# Designing an antibody against a bacterial Aha1-like protein

The target is a bacterial Activator of Hsp90 ATPase homolog 1-like protein, or possibly one domain of it.

Target sequence: MNQQNYHCSIAADVTPHEAFEAVNHVNEWWAKKIEGSAEKLNDVFTVRFGDTWVAFKIAEFIPDKKVVWQVTDCYLPWLNDKTEWNGTSVAFEISALGDETQVTLTHIGLVPGVECYGMCEAGWNHHFRESFFKLLTEHVGAPE

The site spans strands around Ala11 and Leu97, a helical surface around Phe133, and loops bearing Asp13, Asp99 and His139. The binder is an antibody Fv with heavy (HC) and light (LC) chains, each numbered sequentially. Residues without a chain label belong to the target.

Starting design: VH: QVQLQQSGPELVRPGASVKMSCKASGYSSTILEMHWVKQRPGQALEWIGMINGFQDYTTLNQKFRGKATLNVDKSSNTAYMQLSSLTSEDSAVYYCARKRRKKFYWGQGTTLTVSS VL: DIQMTQSPASLSASVGETVTITCRASENINKYLTWYQQKQGKSPQLLVYNANNLAEGVPSRFSGSGSGTQFSLKINSLQPEDFGGYFCQHYFRFPLTFGGGTKLEVK

All structures and binding outcomes here are computed, and none comes from an experiment. Each step is compared with the parent, the best design so far.

## 1. HC p.Arg101Ile

This CDR-H3 replacement leaves predicted affinity about level, and the parent stays. Isoleucine gives up arginine's salt bridge to Asp99 but still packs against it and keeps the backbone hydrogen bond to Asp13. The charge pair appears dispensable.

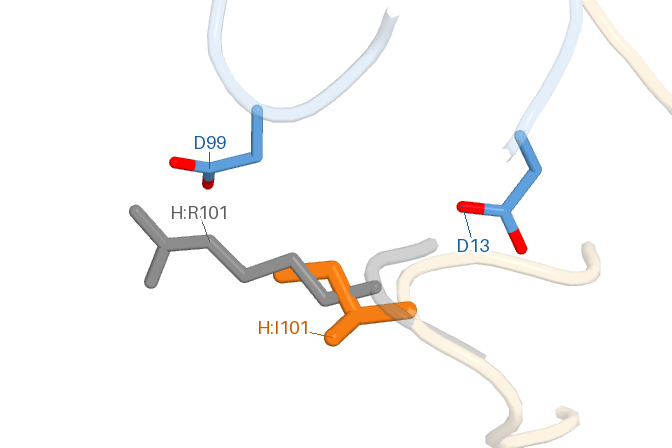
HC p.Arg101Ile beside Asp13 and Asp99, with the old side chain gray, the new one orange and target residues blue. Each close-up shows one of several predicted models, with close polar atoms joined by dashes; the discussion ignores those that don't recur across predictions.

## 2. LC p.Phe94Ile

With isoleucine at this CDR-L3 position, predicted affinity falls, so phenylalanine remains. Both touch Glu138, but the backbone hydrogen bond to it disappears, as does HC Asn52's packing on Phe133. The ring may help seat the loop and its neighbors.

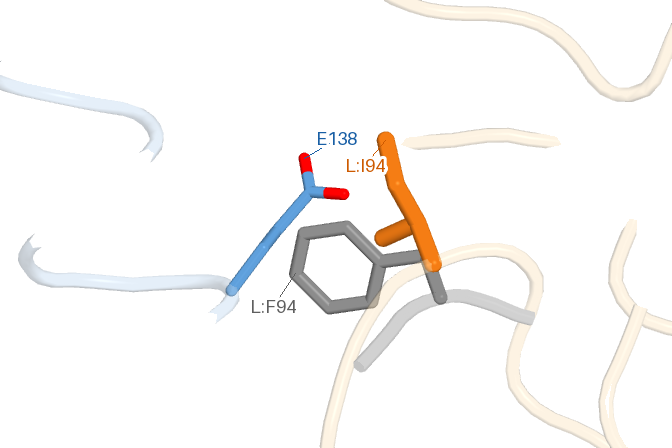
LC p.Phe94Ile next to Glu138.

## 3. LC p.Phe92Ile

The same replacement nearby in CDR-L3 scores about even with the parent and is set aside. Isoleucine preserves packing against His139 while losing the backbone hydrogen bond to it, apparently at little cost.

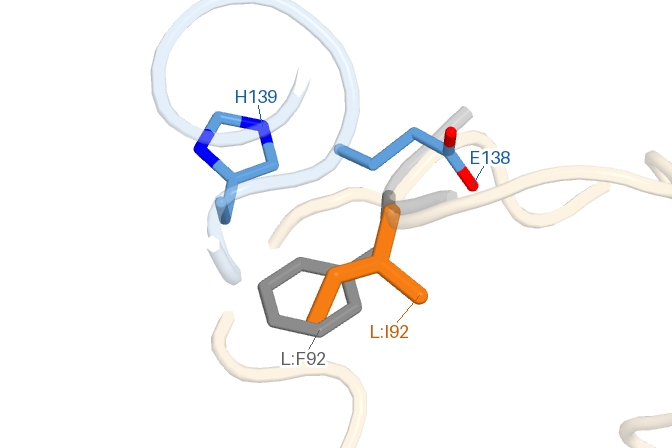
LC p.Phe92Ile with Glu138 and His139.

## 4. HC p.Leu32His

Histidine in CDR-H1 is predicted to bind more weakly and is dropped. Leucine lies against Ala11, Ala12 and Glu100. Histidine touches and hydrogen-bonds to Glu100 but leaves the alanines, suggesting that the polar bond cannot repay the lost nonpolar contact.

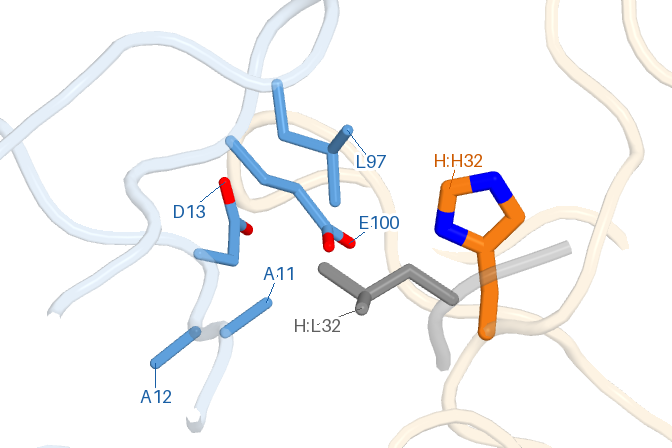
HC p.Leu32His near Ala11, Ala12, Leu97 and Glu100.

## 5. HC p.Phe54Leu

This CDR-H2 replacement scores far below the parent, which stands. Phenylalanine covers a strand patch formed by Ser9, Ile10, Ala11, Leu97 and Gln102. Leucine reaches only Ala11, although HC Lys99 gains packing on Asp13. Hydrophobicity without a broad ring seems insufficient.

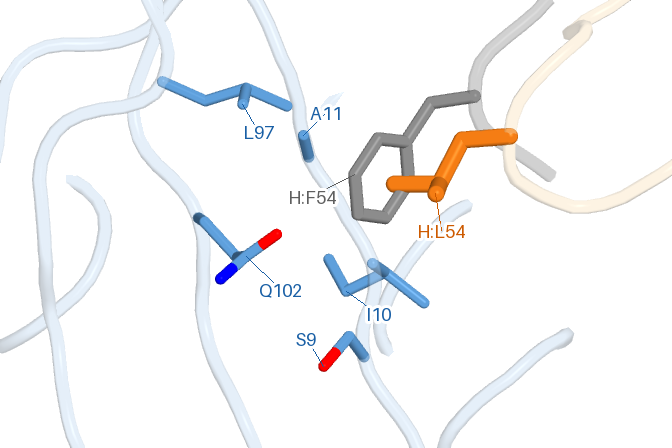
HC p.Phe54Leu at Ser9, Ile10, Ala11, Leu97 and Gln102.

## 6. HC p.Arg101Tyr and LC p.Tyr32Thr

Together these are predicted to bind much worse, and neither is retained. HC Tyr101 keeps the backbone bond to Asp13 but leaves Asp99 for Thr15. In CDR-L1, the short threonine only grazes His139, where tyrosine packed and hydrogen-bonded. Step 1 suggests the lost salt bridge is not the explanation, but neither replacement is tested alone.

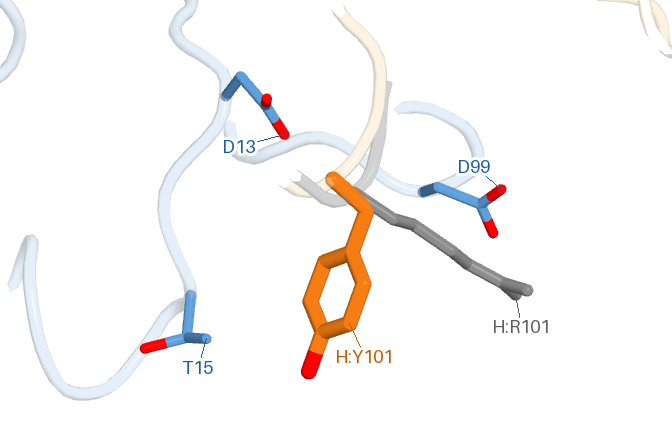
HC p.Arg101Tyr among Asp13, Thr15 and Asp99.

## 7. HC p.Phe54Asp

Predicted affinity falls sharply with aspartate, so the parent is kept. Small and charged, it makes no lasting contact with the patch phenylalanine covered, and HC Asn52 loses its hydrogen bond to the Ala11 backbone. New bonds from HC Tyr57 to Glu138 and HC Lys99 to the Asp13 backbone evidently cannot compensate.

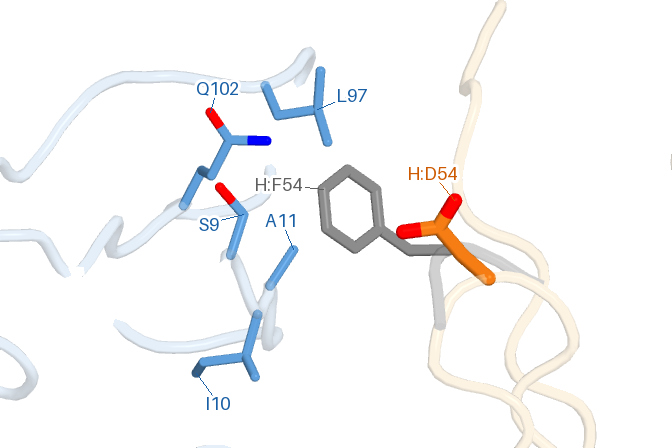
HC p.Phe54Asp with Ser9, Ile10, Ala11, Leu97 and Gln102.

## 8. LC p.Phe92Ala

Alanine makes little difference to predicted binding and is not adopted. It loses the packing against His139 but retains the backbone bond, the reverse of step 3. Neither contact seems essential while the other remains.

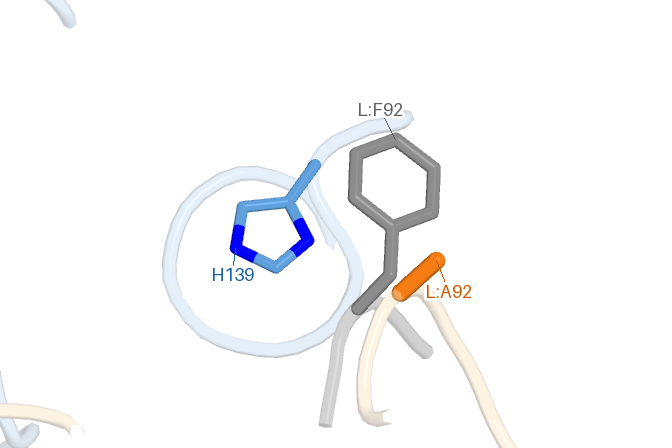
LC p.Phe92Ala beside His139.

## 9. HC p.Phe54Tyr and HC p.Lys103Ile

The pair scores about the same as the parent, which continues unchanged. Tyrosine preserves the ring's contacts and adds a hydrogen bond to Gln102, without evident net benefit. HC position 103, in CDR-H3, has no persistent target contact with either side chain.

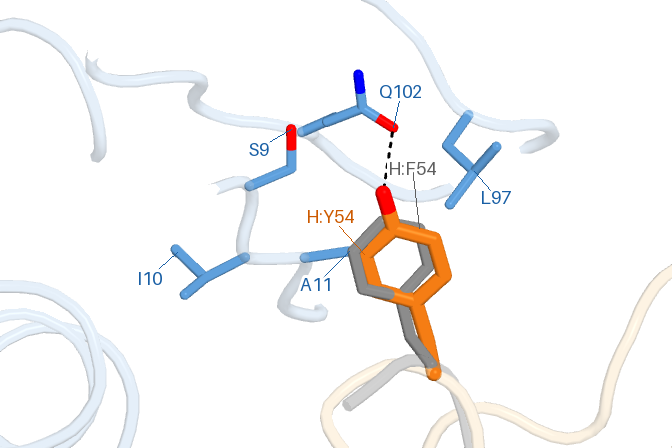
HC p.Phe54Tyr against Ser9, Ile10, Ala11, Leu97 and Gln102.

## 10. HC p.Ser28Arg and HC p.Gln55Val

Predicted affinity holds steady, and both replacements are left behind. In CDR-H1, arginine packs and forms a salt bridge with Asp99, where serine had no regular contact. In CDR-H2, valine keeps glutamine's packing on Ile10 and Phe133 and its backbone bond to Arg129, but cannot hydrogen-bond to the Ala11 backbone as glutamine did. The effects may cancel, or both may be small.

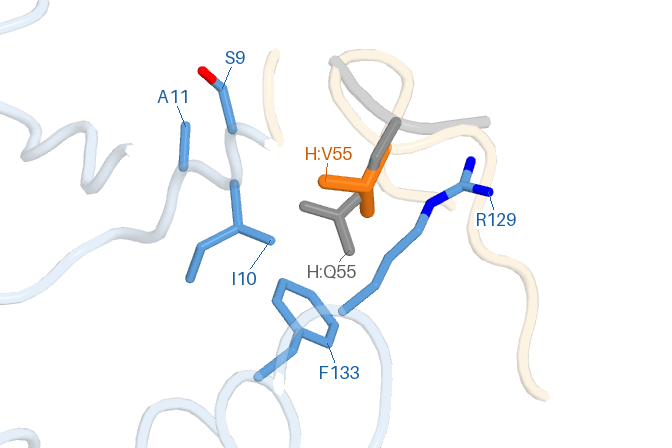
HC p.Gln55Val near Ile10, Ala11, Arg129 and Phe133.

## 11. HC p.Gln55Phe

Phenylalanine is predicted to bind more tightly, and this design becomes the parent. Like valine, it loses the Ala11 bond while keeping the Ile10, Phe133 and Arg129 contacts, but it also packs against Arg129. A larger nonpolar surface probably fills this space between strand and helix better.

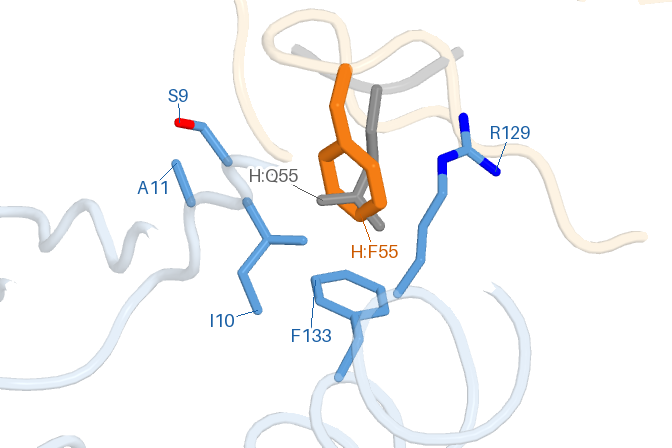
HC p.Gln55Phe among Ile10, Ala11, Arg129 and Phe133.

## 12. HC p.Leu32Gln

This variant is expected to be a weaker binder and is discarded. Leucine now rests against Leu97 and Glu100, and so does glutamine, so the contacts alone do not explain the result. As with histidine, a polar group may suit this partly nonpolar spot poorly.

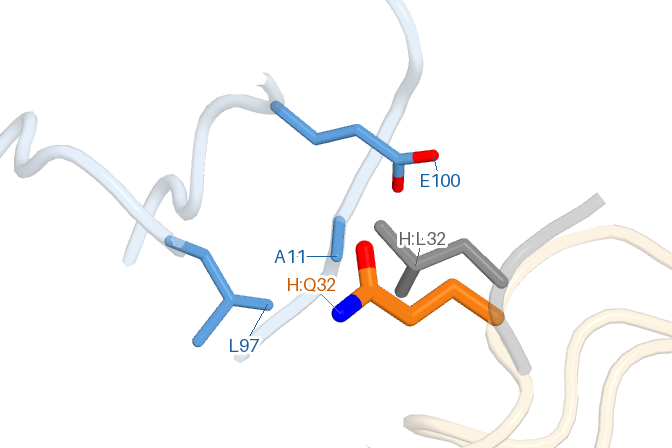
HC p.Leu32Gln with Ala11, Leu97 and Glu100.

## 13. HC p.Arg100Leu

Predicted affinity rises with this CDR-H3 replacement, which is carried forward. Arginine's salt bridge to Asp99 gives way to leucine packing against Glu100. Water competes for surface charges, so covering the carbon stretch of a glutamate may be worth more than the ion pair.

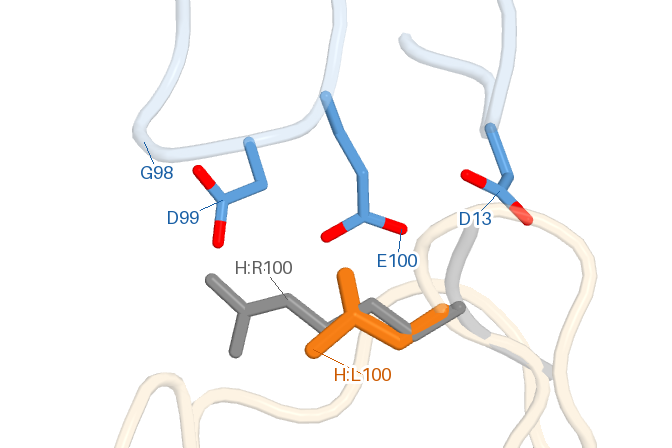
HC p.Arg100Leu near Asp13, Asp99 and Glu100.

## 14. HC p.Leu32Ile and LC p.Arg93Tyr

This combination scores above the parent and succeeds it. Isoleucine adds Ala11 to leucine's contacts with Leu97 and Glu100. In CDR-L3, tyrosine packs against Glu138 as arginine did, while LC Phe92 gains contact with Val140. Closer nonpolar fit is a plausible reason, but the credit cannot be divided between the replacements.

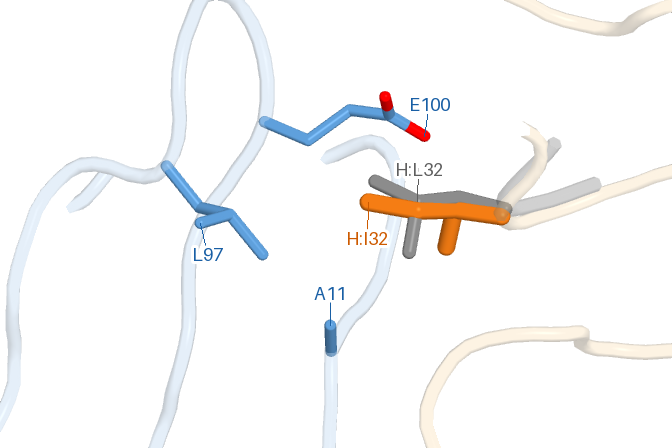
HC p.Leu32Ile beside Ala11, Leu97 and Glu100.

## 15. HC p.Phe54Trp

Tryptophan is predicted to bind about as well as the parent, so phenylalanine stays. The larger ring covers the same residues, suggesting that the patch accepts extra bulk without rewarding it.

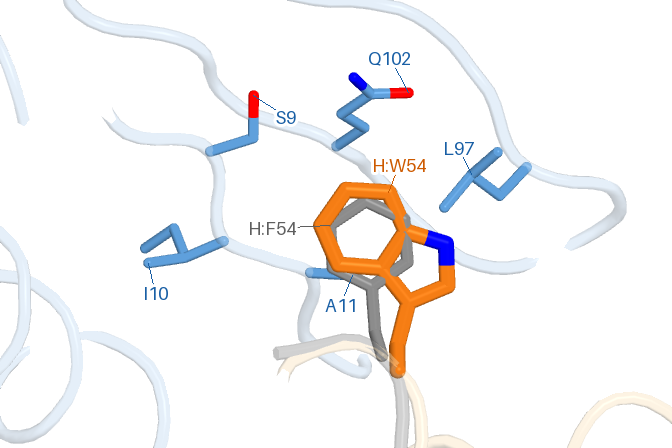
HC p.Phe54Trp over Ser9, Ile10, Ala11, Leu97 and Gln102.

## The resulting design

The best design comes from step 14 and carries HC p.Leu32Ile, HC p.Gln55Phe, HC p.Arg100Leu and LC p.Arg93Tyr. It is predicted to bind far better than the start, with a confidently modelled interface.

Final design: VH: QVQLQQSGPELVRPGASVKMSCKASGYSSTIIEMHWVKQRPGQALEWIGMINGFFDYTTLNQKFRGKATLNVDKSSNTAYMQLSSLTSEDSAVYYCARKLRKKFYWGQGTTLTVSS VL: DIQMTQSPASLSASVGETVTITCRASENINKYLTWYQQKQGKSPQLLVYNANNLAEGVPSRFSGSGSGTQFSLKINSLQPEDFGGYFCQHYFYFPLTFGGGTKLEVK

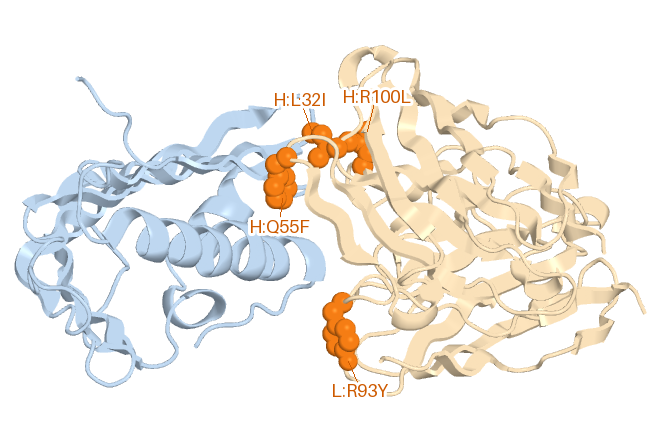
The whole final complex, with the target pale blue, the binder pale orange and side chains that differ from the start as orange spheres.

## What this target wants

The predictions favor aromatic rings in CDR-H2: one at HC 54 over the strand patch, and phenylalanine at HC 55 against Ile10, Arg129 and Phe133. They also favor branched nonpolar side chains at HC 32 and HC 100, near Glu100.

Along Glu138 and His139, the models prefer phenylalanine to isoleucine at LC 94, while LC 92 is tolerant. Tyrosines at LC 32 and LC 93 are reasonable to keep, though their only evidence comes from paired replacements. The modelled salt bridges from HC Arg98 to Glu100, HC Lys99 to Asp13 and HC Lys102 to Glu18 are untested.

The predictions argue against losing the ring at HC 54, placing polar residues at HC 32, and assuming that a salt bridge to Asp99 or an extra hydrogen bond will improve binding.